Interface edits in a minibinder designed against RNA polymerase subunit Rpo11

The target was DNA-directed RNA polymerase subunit Rpo11 from a Thermoplasmatota archaeon, represented by this sequence: MESNVLTNTSKQLELEVIDEDETLLNPLIQVLLTYDDVDYASVITKHPSAPSRILYLRLISGAKAKPTDLLKKAVKQVKKETETFKKELEKAFK

The starting design was a 65-residue minibinder: PENLSPEQRRVLEEGKRRLEEVGVDASGIETFSELEEAAEEARKEEPSPSISAMYLAMKEFFENQ

Folding the sequences together gives this model.
Amino acid sequence: MESNVLTNTSKQLELEVIDEDETLLNPLIQVLLTYDDVDYASVITKHPSAPSRILYLRLISGAKAKPTDLLKKAVKQVKKETETFKKELEKAFK
Amino acid sequence: PENLSPEQRRVLEEGKRRLEEVGVDASGIETFSELEEAAEEARKEEPSPSISAMYLAMKEFFENQ
């Protein structure tokens, strides 16, 4: 997965992701939306035939965290939950 | 459709429970292939971290079988 930072301020992050993996971006958005500091988050398809997506994240005006820190936290959370269920599958199929 | 081991049945029922928590009728799901398909559809209509994590885990696990 390749990414390119388009906007990175104290309250806003726009990240171009060069990857077909909507499967990963959607759960990231849903985790981000559960955080108190997050005002809005979404995935935008820049071009229907292109492999790139835009991850957009905006924090509330009183937020203390940085957008990039919240994204890293969300990535870690999604990976952990995915691995937990995968291990249950591995155990059930051994 | 009783070919699942007790541990496999438990994981299947957990997946069905996650679907039902987001409003998806899972009563007809009896296989992991059906569960994966339902999770794929559910994550598009009513995204949930738990559904997405389950779908990703199944996709990765079964693709590597």

The site comprised two helical stretches of the target, one around T23, P27 and Q30, the other displaying hydrophobic F85, L89 and F93 among charged neighbours. Binder helix 3 spanned both, supported by helices 1 and 2. All structures and outcomes described here were computed by a prediction model, not measured, and real binding may differ. Each round was compared with the parent sequence, the best design up to that point, and edits were carried forward only where stated.

1. The opening edits, M54W+F61L, replaced two helix 3 residues: M54 lay against target F85, and F61 against target L89, E90 and F93. The variant was predicted to bind far worse, and the model could not place it reliably. A bulky indole may have crowded F85, or leucine may have covered too little surface; the pair could not distinguish these possibilities.

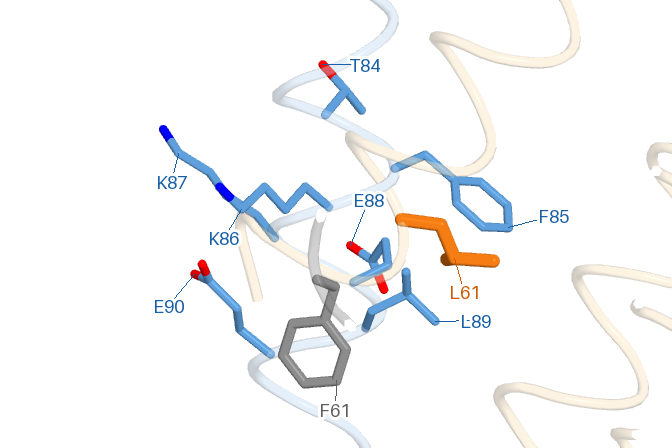
F61L overlaid on the parent pose near target F85, L89 and E90, with the old side chain gray, the new one orange and target residues blue. Only one of the repeated predictions is pictured each time, with dashes for its possible hydrogen bonds; the text goes by what most predictions agree on, which may be fewer bonds.

2. In R43Q+A53T, the original arginine hydrogen-bonded to target T23 and the alanine touched target E81. The pair was predicted to improve binding greatly and entered the parent sequence. Q43 bonded to target N26 instead, and T53 reached target V78 as well as E81. Binder L56 and E60 also gained packing against target T82 and K86, respectively. Threonine's branched side chain may have filled spare room, although neither edit could be credited alone.

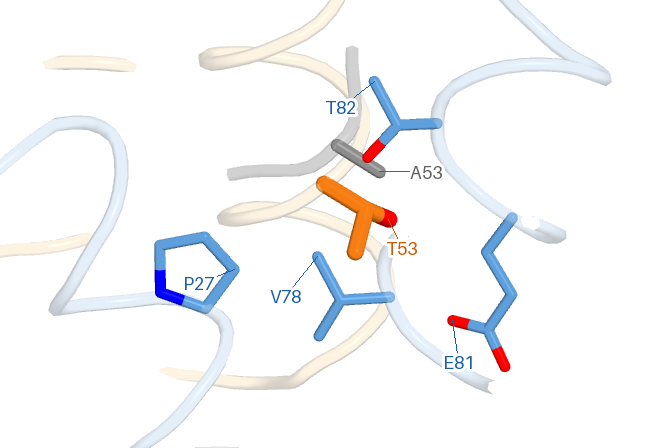
A53T among target P27, V78, E81 and T82.

3. Q43D changed the helix 2 glutamine that bonded to target N26. This variant was superior by the score and became the parent sequence. Aspartate kept the bond, while binder M58 met target F85 and binder K59 formed a salt bridge with target D21 and a hydrogen bond with T23. The shorter side chain possibly let helix 3 settle closer.

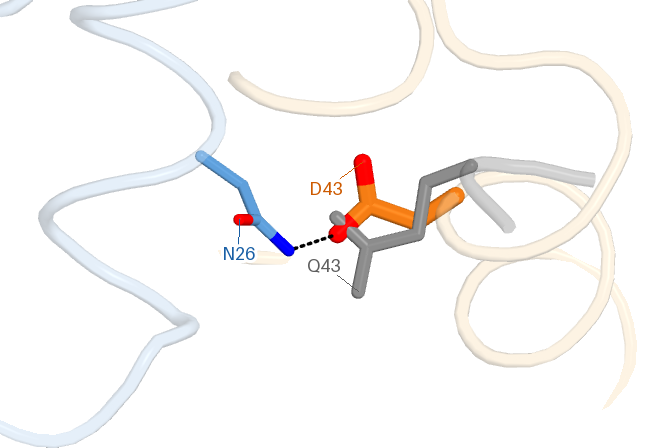
Q43D beside target N26.

4. R18L+S52F altered an arginine resting on target F85 and a serine resting on target P27. By the model, the result was much less likely to bind. No dependable arrangement emerged. Phenylalanine may have been too large for the space beside P27, though the loss of arginine could also have mattered.

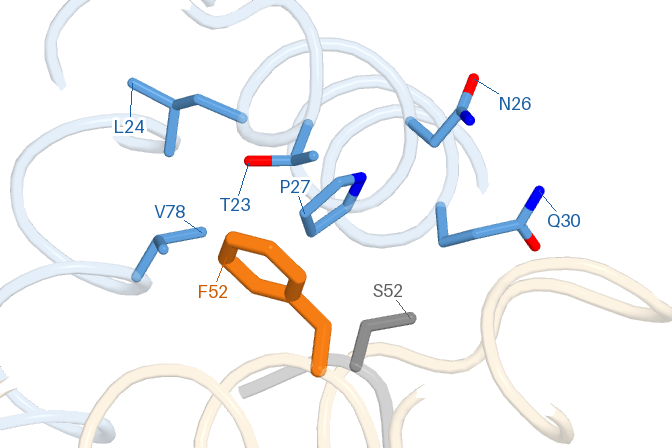
S52F with target T23, N26, P27 and Q30.

5. The next pair was E7R+A57K, where E7 had touched target A92 and A57 had sat among target T82, F85 and K86. It was predicted to impair binding severely. The binder's position became uncertain, plausibly because a long, positive lysine fitted poorly in a tight space beside K86. The contribution of E7R was unresolved.

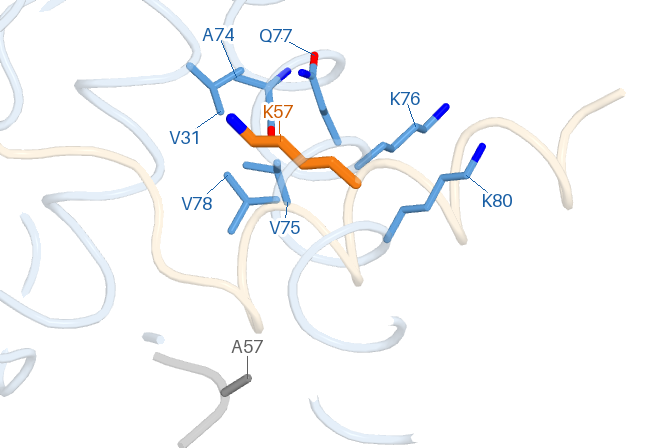
A57K overlaid on the parent pose, with target V31, V78 and K80.

6. P49A replaced the proline early in helix 3, which contacted target Q30, V31 and T34. This single edit was far inferior by the score, leaving no trustworthy complex. The proline ring probably supplied both a compact packing surface and a backbone restraint that alanine lacked.

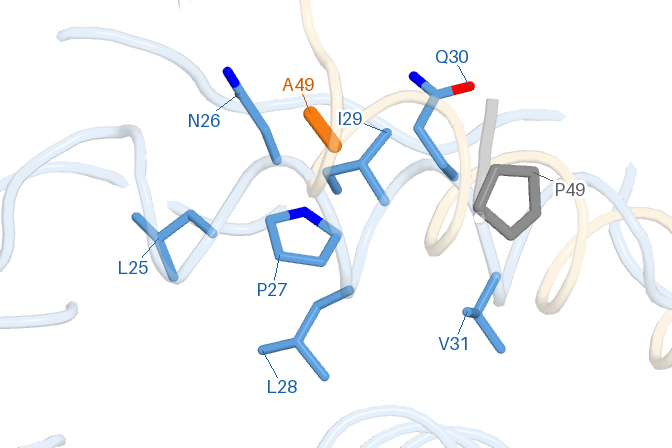
P49A superposed on the parent pose near target P27, Q30 and V31.

7. Before L56N+F62T, the leucine bridged target T23, L24, P27 and T82, and the phenylalanine covered target L89 and F93. The variant was predicted to bind much worse. The binder shifted: N56 only grazed target K79, T62 had no stable partner, and contacts from binder D43, T53 and Y55 were lost. Making the central leucine polar was a plausible cause, but was not tested separately.

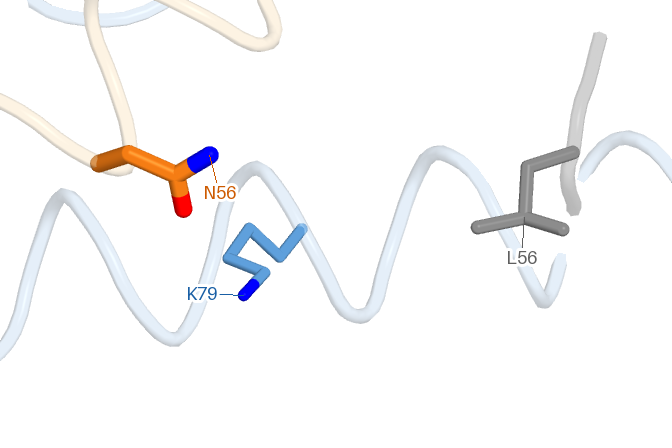
L56N near target K79, with the earlier binder superposed on the variant's pose.

8. E20R reversed the charge of a helix 1 residue with no persistent target contact. Predicted binding was essentially unchanged. Arginine likewise found no partner, which suggested that charge mattered little at this position.

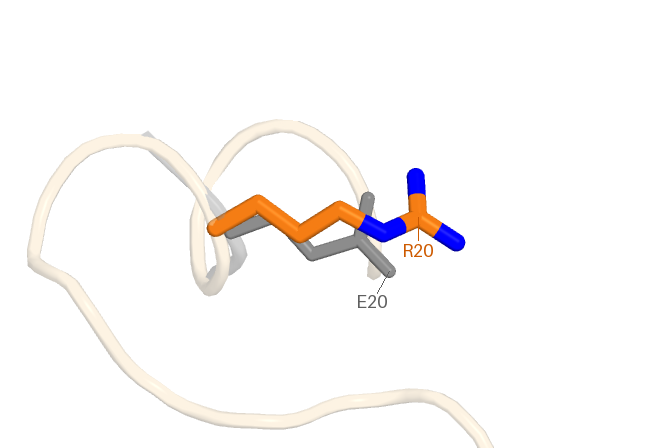
E20R, with no target residue near enough to be drawn.

9. A57G removed the methyl group nestled against target T82, F85 and K86. The score was about level with that of the parent sequence. Glycine only brushed target T82, K86 and L89, and binder P49 lost contact with target T34. The methyl group therefore appeared dispensable.

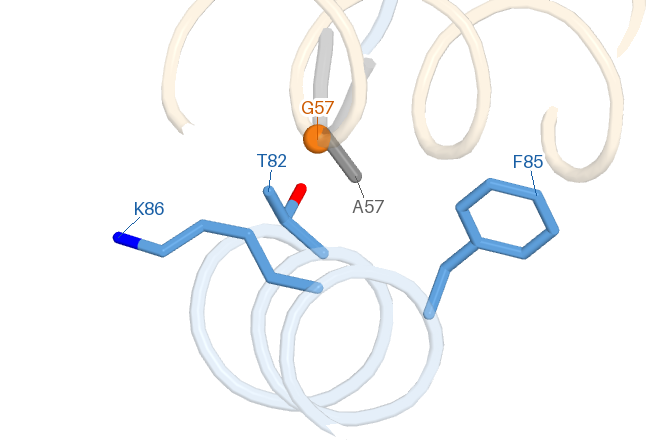
A57G facing target T82, F85 and K86.

10. Q8N+Y55V shortened two side chains. Q8 had hydrogen-bonded to the backbone of target A92 and touched A92 and F93, while Y55 had leaned on target T23. The edits were predicted to diminish binding sharply. N8 kept its A92 contacts but lost F93, V55 scarcely reached T23, and binder P49 and T53 lost some packing. Reduced reach on both sides of the site may have loosened the fit.

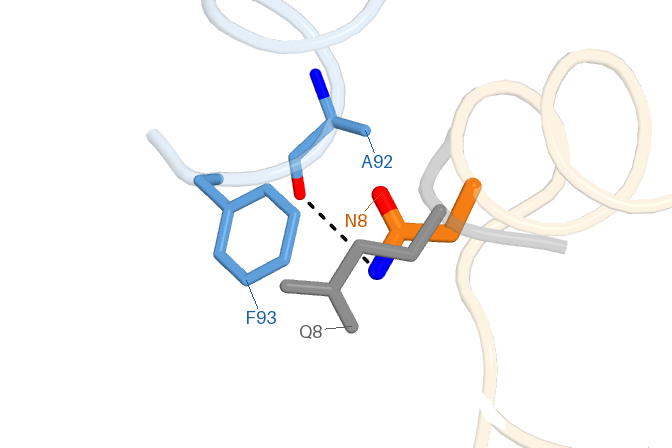
Q8N next to target A92 and F93.

11. Y55K+F61P exchanged the tyrosine on target T23 and the phenylalanine on target L89, E90 and F93. The model judged binding far less likely and gave no credible placement. Proline lacks the backbone hydrogen-bond donor needed within a helix, so it may have distorted helix 3, compounding the removal of two aromatic rings.

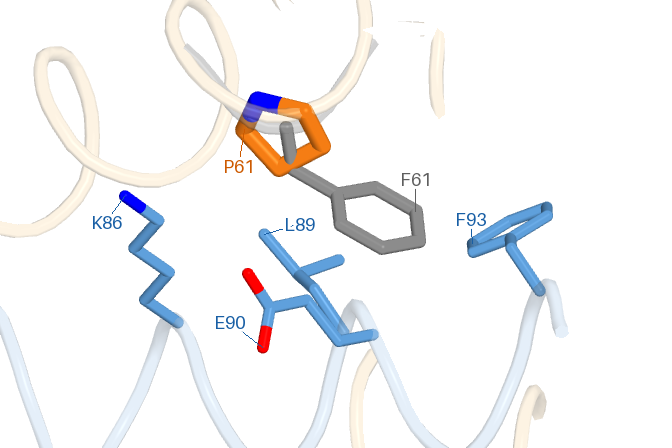
F61P with target K86, L89, E90 and F93.

12. K59M+E60A neutralised adjacent residues: K59 paired with target D21 and bonded to T23, and E60 packed and formed a salt bridge with target K86. The variant was greatly inferior by the score. With no reliable complex to inspect, the loss of lysine's polar contacts and alanine's short reach toward K86 both remained possible explanations.

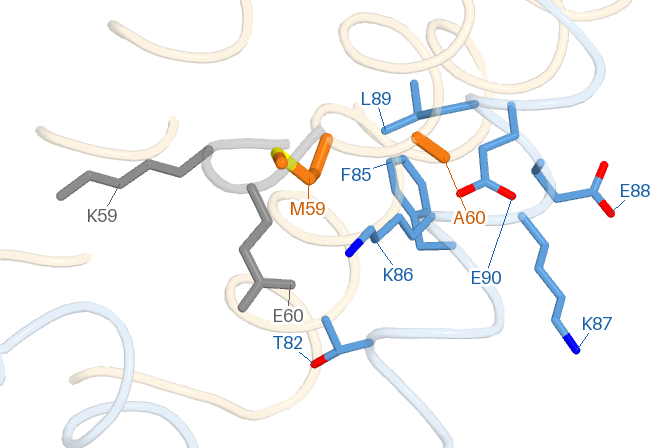
K59M+E60A overlaid on the parent pose, with target T82, K86 and E90.

13. A57Y introduced an aromatic ring where alanine met target T82, F85 and K86. It was predicted to impair binding heavily, and the binder could no longer be positioned with confidence. Together with the glycine and lysine variants, this suggested room for only a small residue.

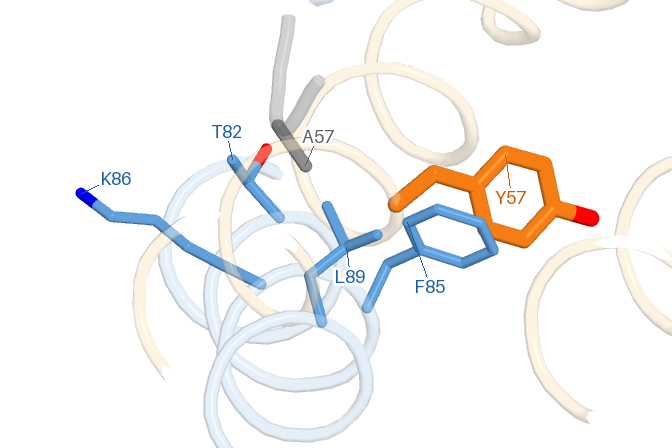
A57Y superposed on the parent pose beside target T82, F85, K86 and L89.

14. T53S+E60R changed the threonine touching target V78 and E81 and the glutamate paired with target K86. This design was predicted to bind worse. S53 retained only E81, R60 merely skimmed target L24, and binder L56 lost target P27, although binder F61 gained K86. Either the missing threonine methyl or a positive charge near K86 could have been responsible.

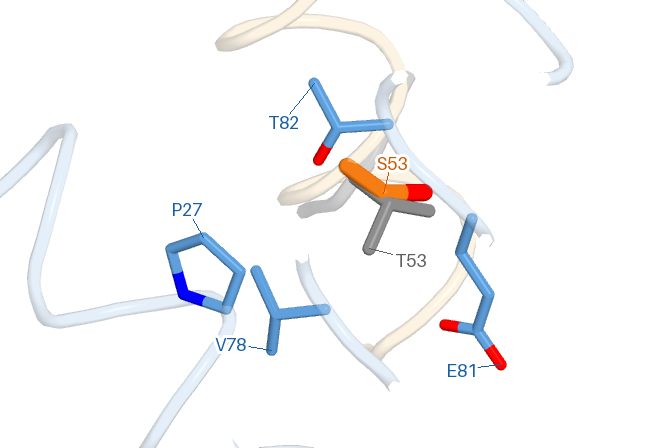
T53S among target P27, V78, E81 and T82.

15. Both residues replaced in Y55M+K59R contacted target T23, and the lysine also paired with target D21. The variant was inferior by the score. M55 made no lasting contact, R59 kept T23 but not the salt bridge, and binder M58 parted from target F85. A flexible methionine perhaps covered T23 less well than a flat ring, but the two effects were inseparable.

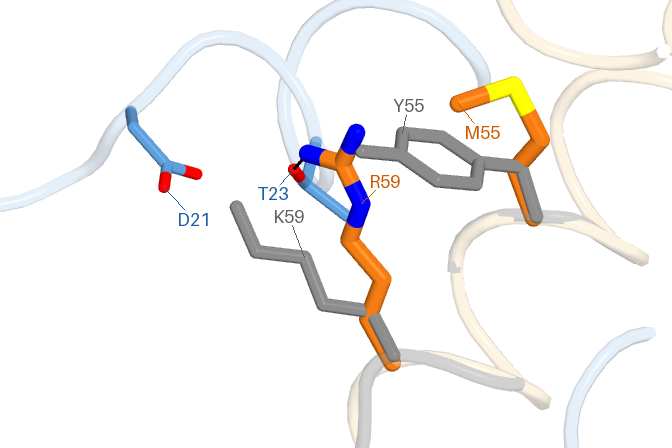
Y55M+K59R near target D21 and T23.

16. F62Y added a hydroxyl to the ring lying on target L89 and F93. By the model, binding was about as likely as before. Y62 nevertheless lost steady contact, binder M58, K59 and E60 shed interactions, and binder E7 approached the like-charged target E88. These contacts did not explain the neutral result.

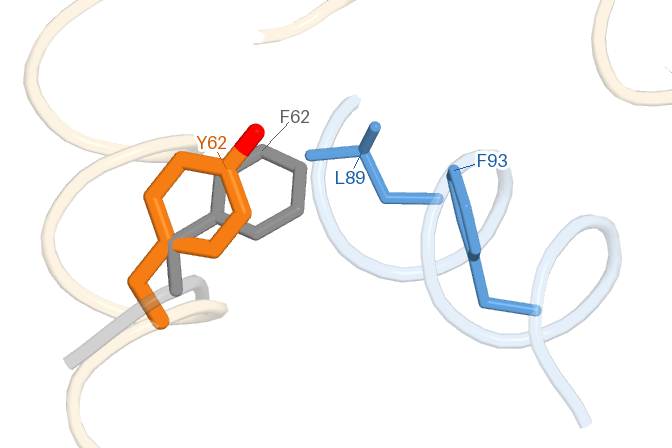
F62Y alongside target L89 and F93.

17. P1S+E60L altered the terminal proline, which had no regular target contact, and the glutamate salt-bridged to target K86. The pair was predicted to boost binding and was adopted into the parent sequence. S1 stayed off the interface, while L60 packed against K86 without a salt bridge. Leucine may have suited both the helix and lysine's hydrocarbon stem, although a contribution from P1S was not excluded.

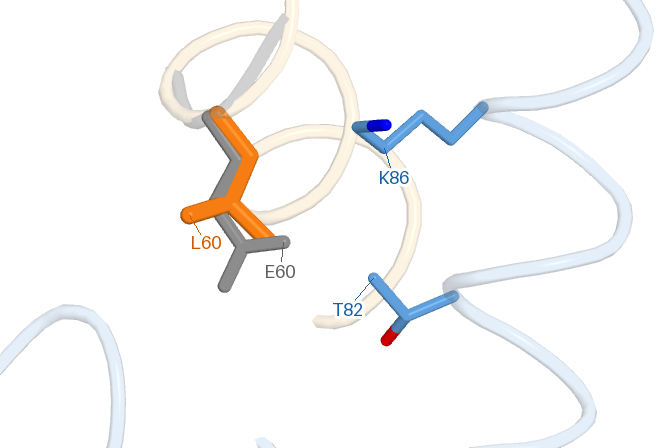
E60L with target T82 and K86.

18. L4F+P49A combined an edit at a loop leucine lacking stable target contact with replacement of the proline on target Q30, V31 and T34. The variant was predicted to bind far worse and had no well-defined placement. Because P49A alone had behaved similarly, it was the likelier cause.

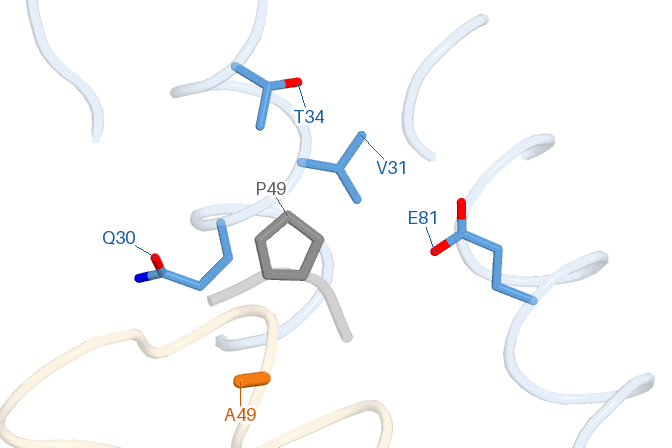
P49A overlaid on the parent pose near target Q30, V31, T34 and E81.

The best design overall carried P1S+R43D+A53T+E60L and was far superior to the start by the score, with a confidently predicted interface. Its sequence was: SENLSPEQRRVLEEGKRRLEEVGVDASGIETFSELEEAAEEADKEEPSPSISTMYLAMKLFFENQ

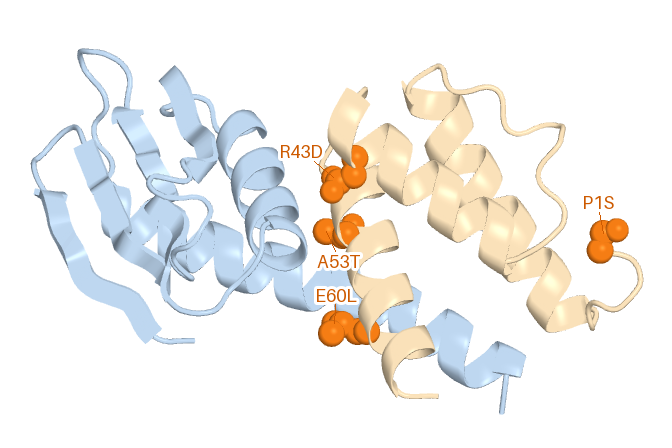
The final complex, with the target pale blue, the binder pale orange and side chains that differ from the start shown as orange spheres.

The predictions favored a binder whose helix 3 joined both stretches of the site through close, largely nonpolar packing. Single edits gave the clearest guidance: proline at binder position 49 against target Q30, V31 and T34, alanine or glycine at 57, and aspartate over glutamine at 43 beside target N26. Paired edits pointed more tentatively to threonine at 53 against target V78, a small residue at 52, leucine at 56 and 60, and retention of binder Q8, Y55 and K59. Binder M54 and F61 covered the target's F85, L89 and F93 patch, while position 62 tolerated either phenylalanine or tyrosine. Salt bridges to target D21 and K86 appeared optional, since the final model had neither. The predictions argued against bulk at 57 and loss of the proline at 49 and, less directly, against a polar residue at 56, a positive charge at 60 or a proline late in helix 3.